Client: Which surface does this minibinder cover? Its target is an archaeal chemotaxis phosphatase CheX-like domain-containing protein.

Target: MENGFEKEMLEQILRATSLKSLIYLEVFIGRVVKLESLSIHWTSEQLGRETEKDSLISQIELREGENLVGSIHLVFPREMAFQVAKEMYEDLIPEISERHVLDMLEEMTNIISAPLTEAITFCHHTTVLPSVARVMSPEEFKSSPVDGGLVLEVKMDGEMRGGIFFVMEKGTVKKIRRMLKMKARG

Starting binder: MPESKLTREELAEYKELRRSGRGLVAFRRIVRAHGLSSAVLSALANAGLDEDEDVYDELPDEARAIVRAA

Computed backbone of the complex, before any changes:
Amino acid sequence: MENGFEKEMLEQILRATSLKSLIYLEVFIGRVVKLESLSIHWTSEQLGRETEKDSLISQIELREGENLVGSIHLVFPREMAFQVAKEMYEDLIPEISERHVLDMLEEMTNIISAPLTEAITFCHHTTVLPSVARVMSPEEFKSSPVDGGLVLEVKMDGEMRGGIFFVMEKGTVKKIRRMLKMKARG
Amino acid sequence: MPESKLTREELAEYKELRRSGRGLVAFRRIVRAHGLSSAVLSALANAGLDEDEDVYDELPDEARAIVRAA
């Protein structure tokens, strides 16, 4: 069907690229990361942003100049984040602080965001730049607006529980769909 | 851009070990030999996708190119 082929292509790109982000994460934490589920939501419907109690969330915004393109969130259970940080700094740090854990989470968000940022840049046909990562509360995360674009939700299980949430702004979705449709026509 | 110095043999070993659940062992060897860079990460992630998922077989050529370049 001609209608929606660019929509399917965008979904395929986002699914494959997010799997690259999971491999990046697995590499950096030294733990097996198992995909539990991957969902793409195209509607403006209110989506529950479910997190384990006491989760830590780190966010990167993607921008083309001043325009917000989207945002990427890494969601980590607090207990797990501390355990991972403890393993990373075990050598000479006698006691891991919360600051160490938050710094680690922000660095991990920077790293795992790269495949999605690059894929969007290619689809968008203009350079999209990531912000500095920042930690946010679960309340702020749940209250963040979704303007009816696209939400990619990746849930992980196994040795690493948590998730990646990517919110793509409505205007960005429209532009990328137009670009993919035009490129297909040649 | 040829930023990755990974050989085909190193990638094949990574894929084989990943299939058996020991991908992290191969990864640590590669990082020790080559260091960690965006090019090394992208190459390993692409190799991992080739091994764990048939996702590339379902992608149109253009989409596959975007994913591999990312």

Consultant: A mostly helical face, running from the target's M9 to F28, into the loop at G30 and R31, and across a neighboring stretch from P115 to C123. Every structure and binding outcome here comes from computation, not measurement.

Client: The first trial is V to N at position 67, in the binder's fourth helix. The valine touches the target's I13 and A16, and its backbone hydrogen-bonds to K20. Is this likely to harm binding?

Consultant: Yes, severely, by prediction. The variant has no reliable placement on the target. A polar amide probably suits this nonpolar patch poorly.

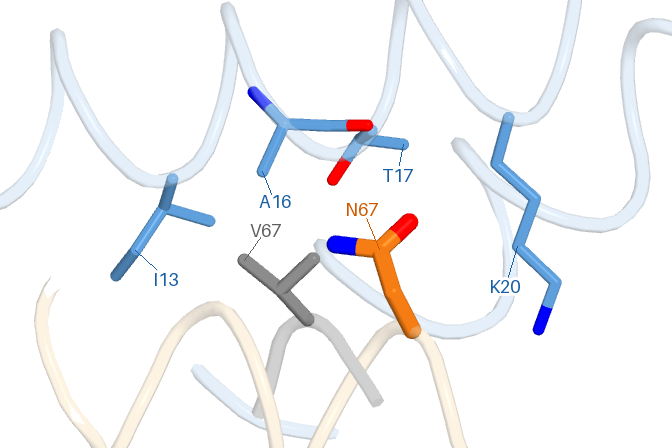
V to N at position 67 beside the target's I13, A16 and K20, with the old side chain gray, the new orange and target residues blue. The close-ups each come from a single predicted structure, whose polar contacts are dashed; some don't hold up in repeat predictions, and the text doesn't count them.

Client: Is L to I at position 49 neutral? That third-helix leucine rests against the target's L19 and K20.

Consultant: Yes, predicted binding is about the same. Isoleucine keeps those contacts, presumably because it is similarly sized and equally oily. The parent, our best design so far, stays.

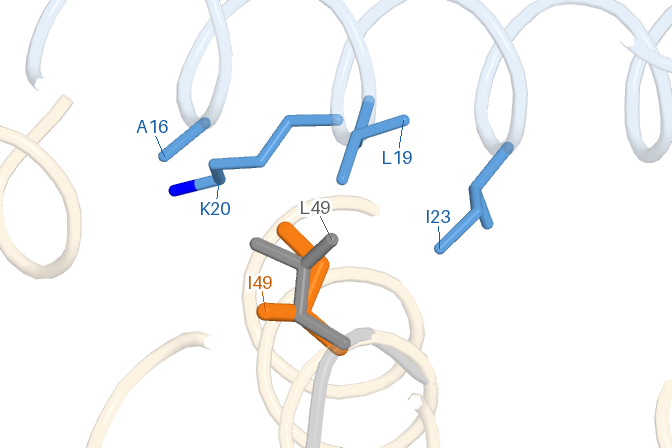
L to I at position 49, with the target's L19 and K20.

Client: Would V to T at position 67, beside the target's I13, A16 and K20, mature affinity?

Consultant: No, it erodes predicted affinity. Threonine keeps A16 and the backbone bond to K20, but trades I13 for T17. It has valine's shape with a hydroxyl replacing a methyl, so nonpolar character seems to matter.

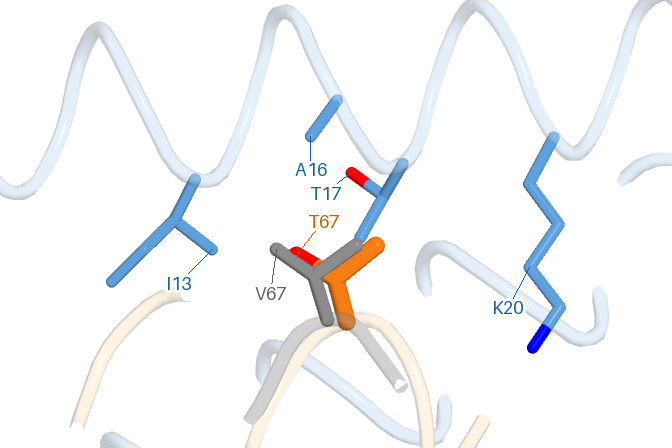
V to T at position 67, with the target's I13, A16, T17 and K20.

Client: Does L to F at position 49, against the target's L19 and K20, improve binding?

Consultant: No, a large predicted regression. No dependable bound arrangement emerges. The ring may be too bulky where leucine and isoleucine fit.

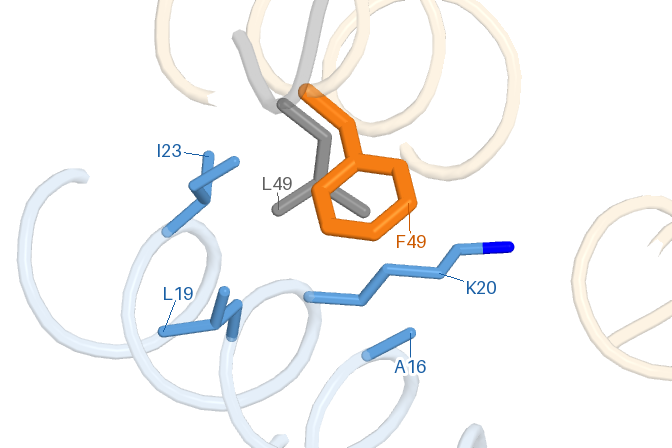
L to F at position 49, with the target's L19, K20 and I23.

Client: The binder's last residue lies against the target's P115, E118 and A119. Is A to R at position 70 likely to hurt?

Consultant: Yes, modelled binding is worse. Arginine forms a salt bridge with E118, and the binder's V55 reaches L19, but the P115 and A119 contacts go. An exposed charge pair apparently cannot repay the loss of that close fit.

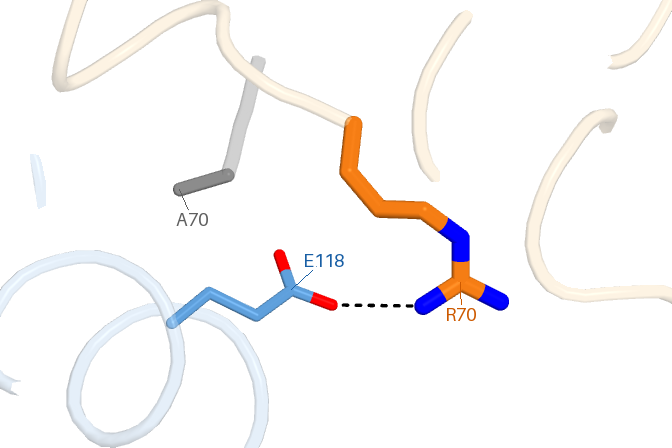
A to R at position 70 with the target's E118, the old binder laid onto the new pose.

Client: Is A to I at position 70, in that same spot, neutral?

Consultant: No, it is predicted to be detrimental. Isoleucine keeps alanine's partners and adds T17, but the binder's I66 loses I13 and A119, and its P60 loses M9. Extra bulk may lever the fourth helix away.

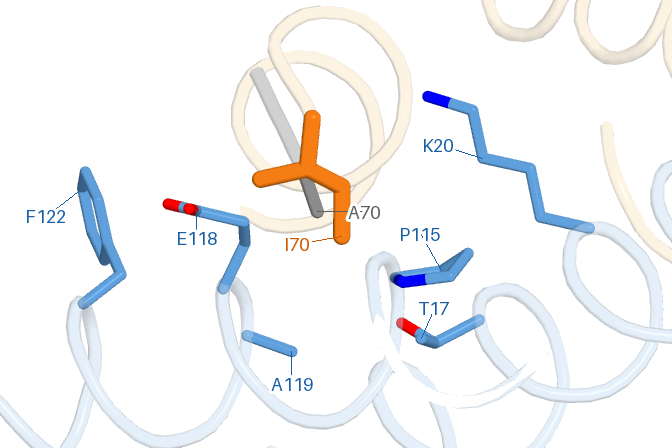
A to I at position 70, with the target's T17, P115, E118 and A119.

Client: Would L to V at position 36 mature affinity? This loop leucine touches the target's F28.

Consultant: No, computed affinity stays about flat. Valine makes no lasting contact with the target, suggesting that the F28 contact contributes little. The parent is unchanged.

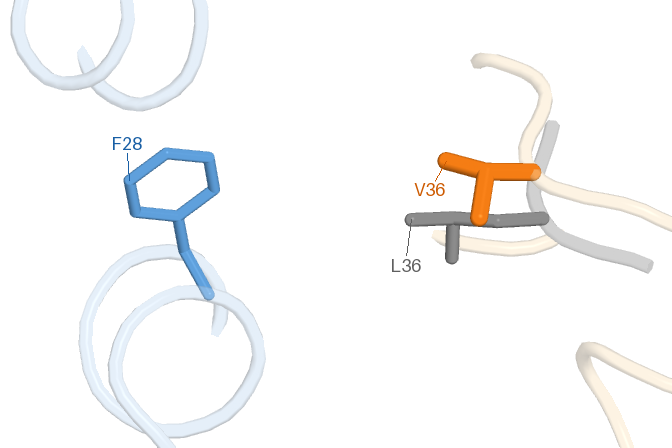
L to V at position 36, with the target's F28.

Client: In the binder's second helix, F27 meets the target's V27. Is F to M at position 27 an improvement?

Consultant: Yes, a predicted improvement, and this becomes the parent. Methionine still meets V27, while the binder's L24 gains the target's V32. A flexible side chain may let this helix settle better against the target's loop.

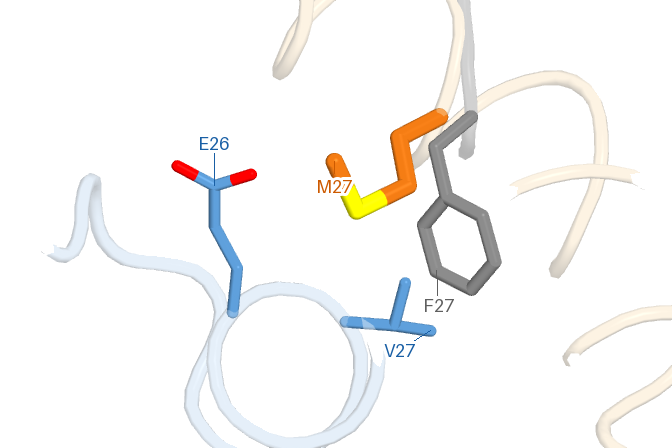
F to M at position 27, with the target's E26 and V27.

Client: In this parent, third-helix L41 contacts the target's Y24 and V27. Is L to A at position 41 likely to be harmful?

Consultant: Yes, predicted binding weakens. Alanine keeps Y24 but cannot reach V27, probably leaving a gap that leucine fills.

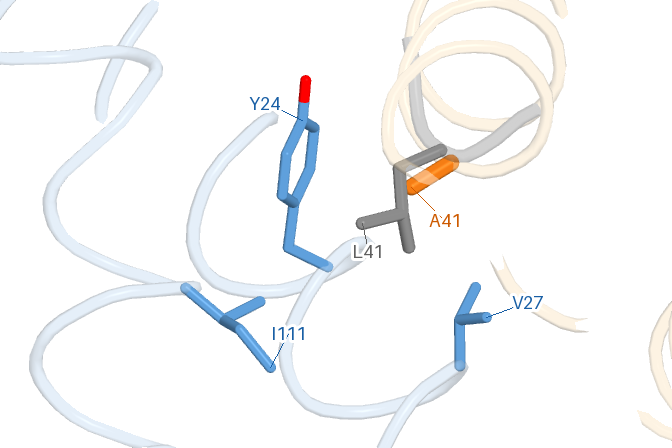
L to A at position 41, with the target's Y24, V27 and I111.

Client: Is L to Q at position 49 neutral? The leucine now touches the target's L19, K20 and I23.

Consultant: No, the prediction is far worse, with no trustworthy docked structure. Glutamine likely puts polar atoms against a hydrocarbon surface, which includes the stem of K20.

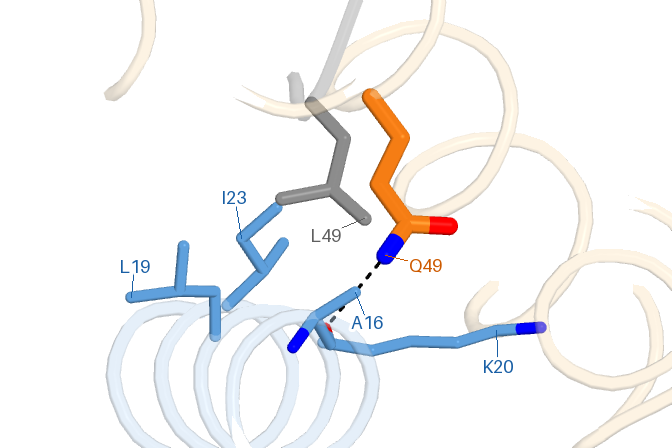
L to Q at position 49, with the target's L19, K20 and I23.

Client: Would Y to L at position 14 mature affinity? This first-helix tyrosine only grazes the target's I23.

Consultant: No, predicted affinity falls sharply, and the binder's placement becomes uncertain. So faint a contact doesn't explain that. The tyrosine may support the binder's own fold.

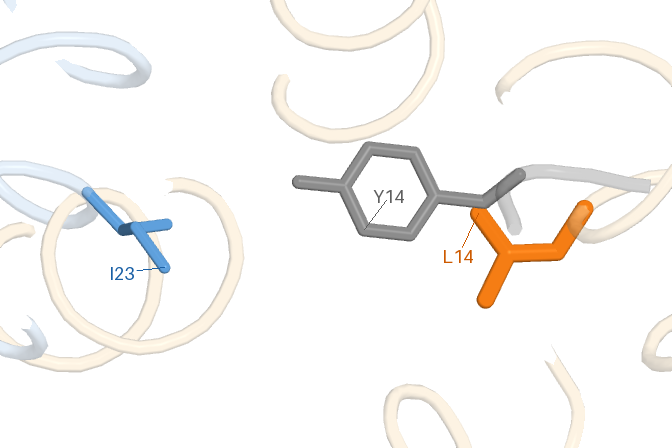
Y to L at position 14 with the target's I23, the variant laid onto the earlier design's pose.

Client: Does L to A at position 24 improve things? This second-helix leucine covers the target's G30, R31 and V32.

Consultant: No, a predicted regression. Alanine retains only G30, though the binder's R68 gains a backbone hydrogen bond to K20. Covering that loop seems to need a longer side chain.

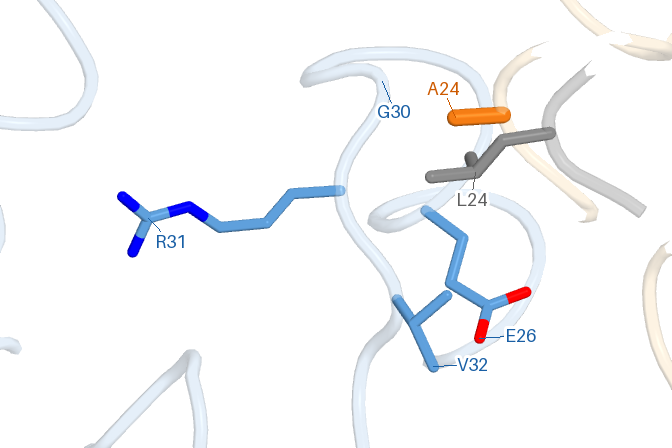
L to A at position 24, with the target's G30, R31 and V32.

Client: Is V to L at position 67, by the target's I13, A16 and K20, likely to do harm?

Consultant: Yes, a great deal, by prediction. No convincing complex forms. Leucine is nonpolar but larger, so alongside asparagine and threonine it suggests that this site needs both valine's size and its chemistry.

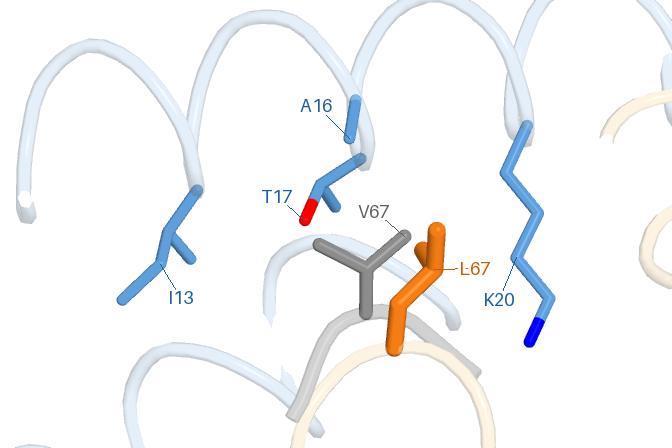
V to L at position 67, with the target's I13, A16 and K20.

Client: Third-helix A45 nestles among the target's K20, I23 and Y24. Is A to Y at position 45 neutral?

Consultant: No, it is highly detrimental in the prediction, leaving the binding mode unresolved. The helices probably approach too closely here to admit a ring.

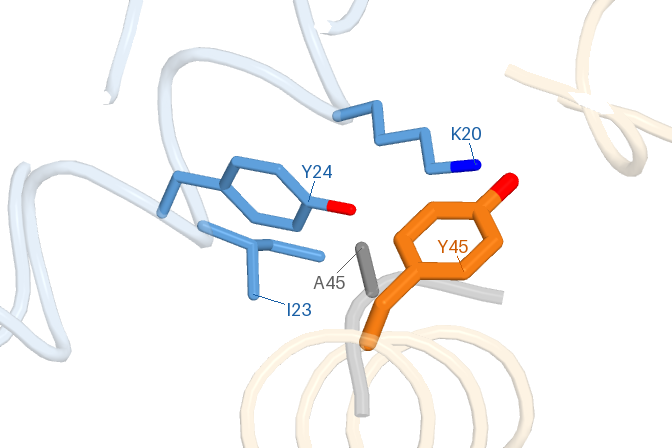
A to Y at position 45, with the target's K20, I23 and Y24.

Client: Would L to M at position 41, against the target's Y24 and V27, mature affinity?

Consultant: No, expected affinity drops. Methionine touches the same residues, so contacts alone don't explain it. Leucine's branched shape may fill the space better than either methionine or alanine.

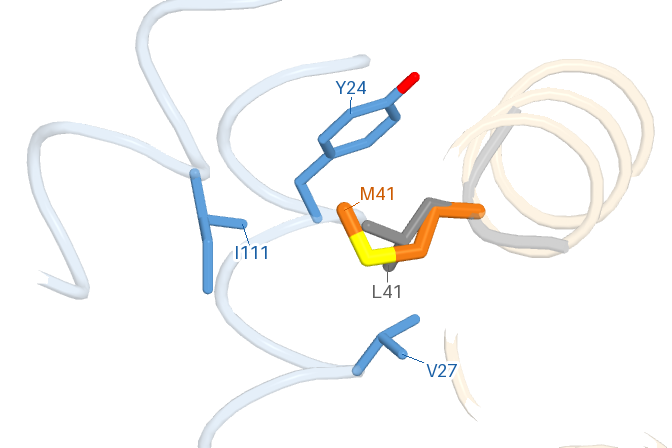
L to M at position 41, with the target's Y24, V27 and I111.

Client: Third-helix S38 just brushes the target's Y24. Is S to F at position 38 an improvement?

Consultant: Yes, predicted binding improves, and the substitution is kept. Phenylalanine lies against Y24, I111 and A114, although the binder's R18 loses its salt bridge to E26. Burying more nonpolar surface plausibly outweighs that loss.

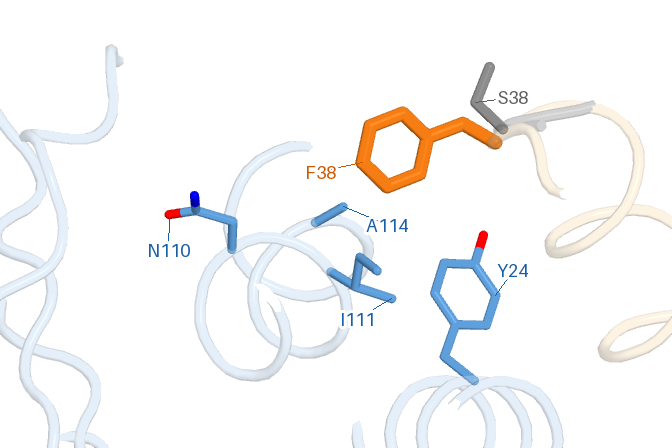
S to F at position 38, with the target's Y24, I111 and A114.

Client: Which design is best overall?

Consultant: The one combining F to M at position 27 with S to F at position 38. Its modelled interface is confident, and its predicted binding is far better than the start's.

Final binder: MPESKLTREELAEYKELRRSGRGLVAMRRIVRAHGLSFAVLSALANAGLDEDEDVYDELPDEARAIVRAA

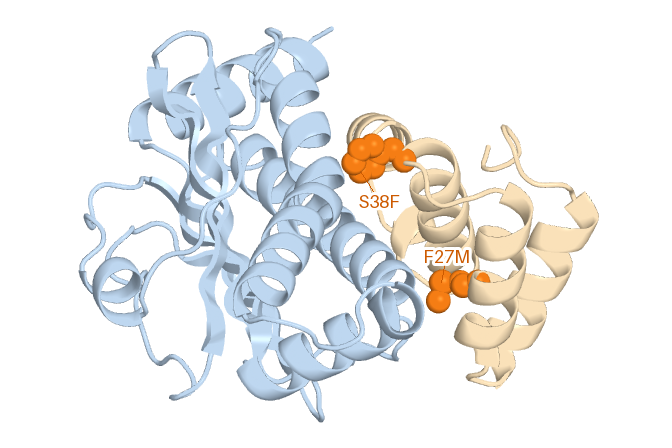
The final complex, with the target pale blue, the binder pale orange and side chains differing from the start as orange spheres.

Client: What does this target want from a binder?

Consultant: The predictions favor nonpolar side chains sized to each site. On the binder's third helix, that means phenylalanine at 38 reaching the target's Y24, I111 and A114, leucine at 41, a small alanine at 45, and leucine or isoleucine at 49. At the binder's tail they favor valine at 67, against the target's I13 and A16, and alanine at 70. Near the target's V27 and the following loop, they favor methionine at binder position 27 and leucine at 24.

They disfavor extra bulk at binder positions 45, 49, 67 and 70, polar groups at 49 and 67, trimming 24 or 41 to alanine, and giving up close packing for a salt bridge at 70. The binder's Y14 also appears worth keeping, despite how little of the target it touches.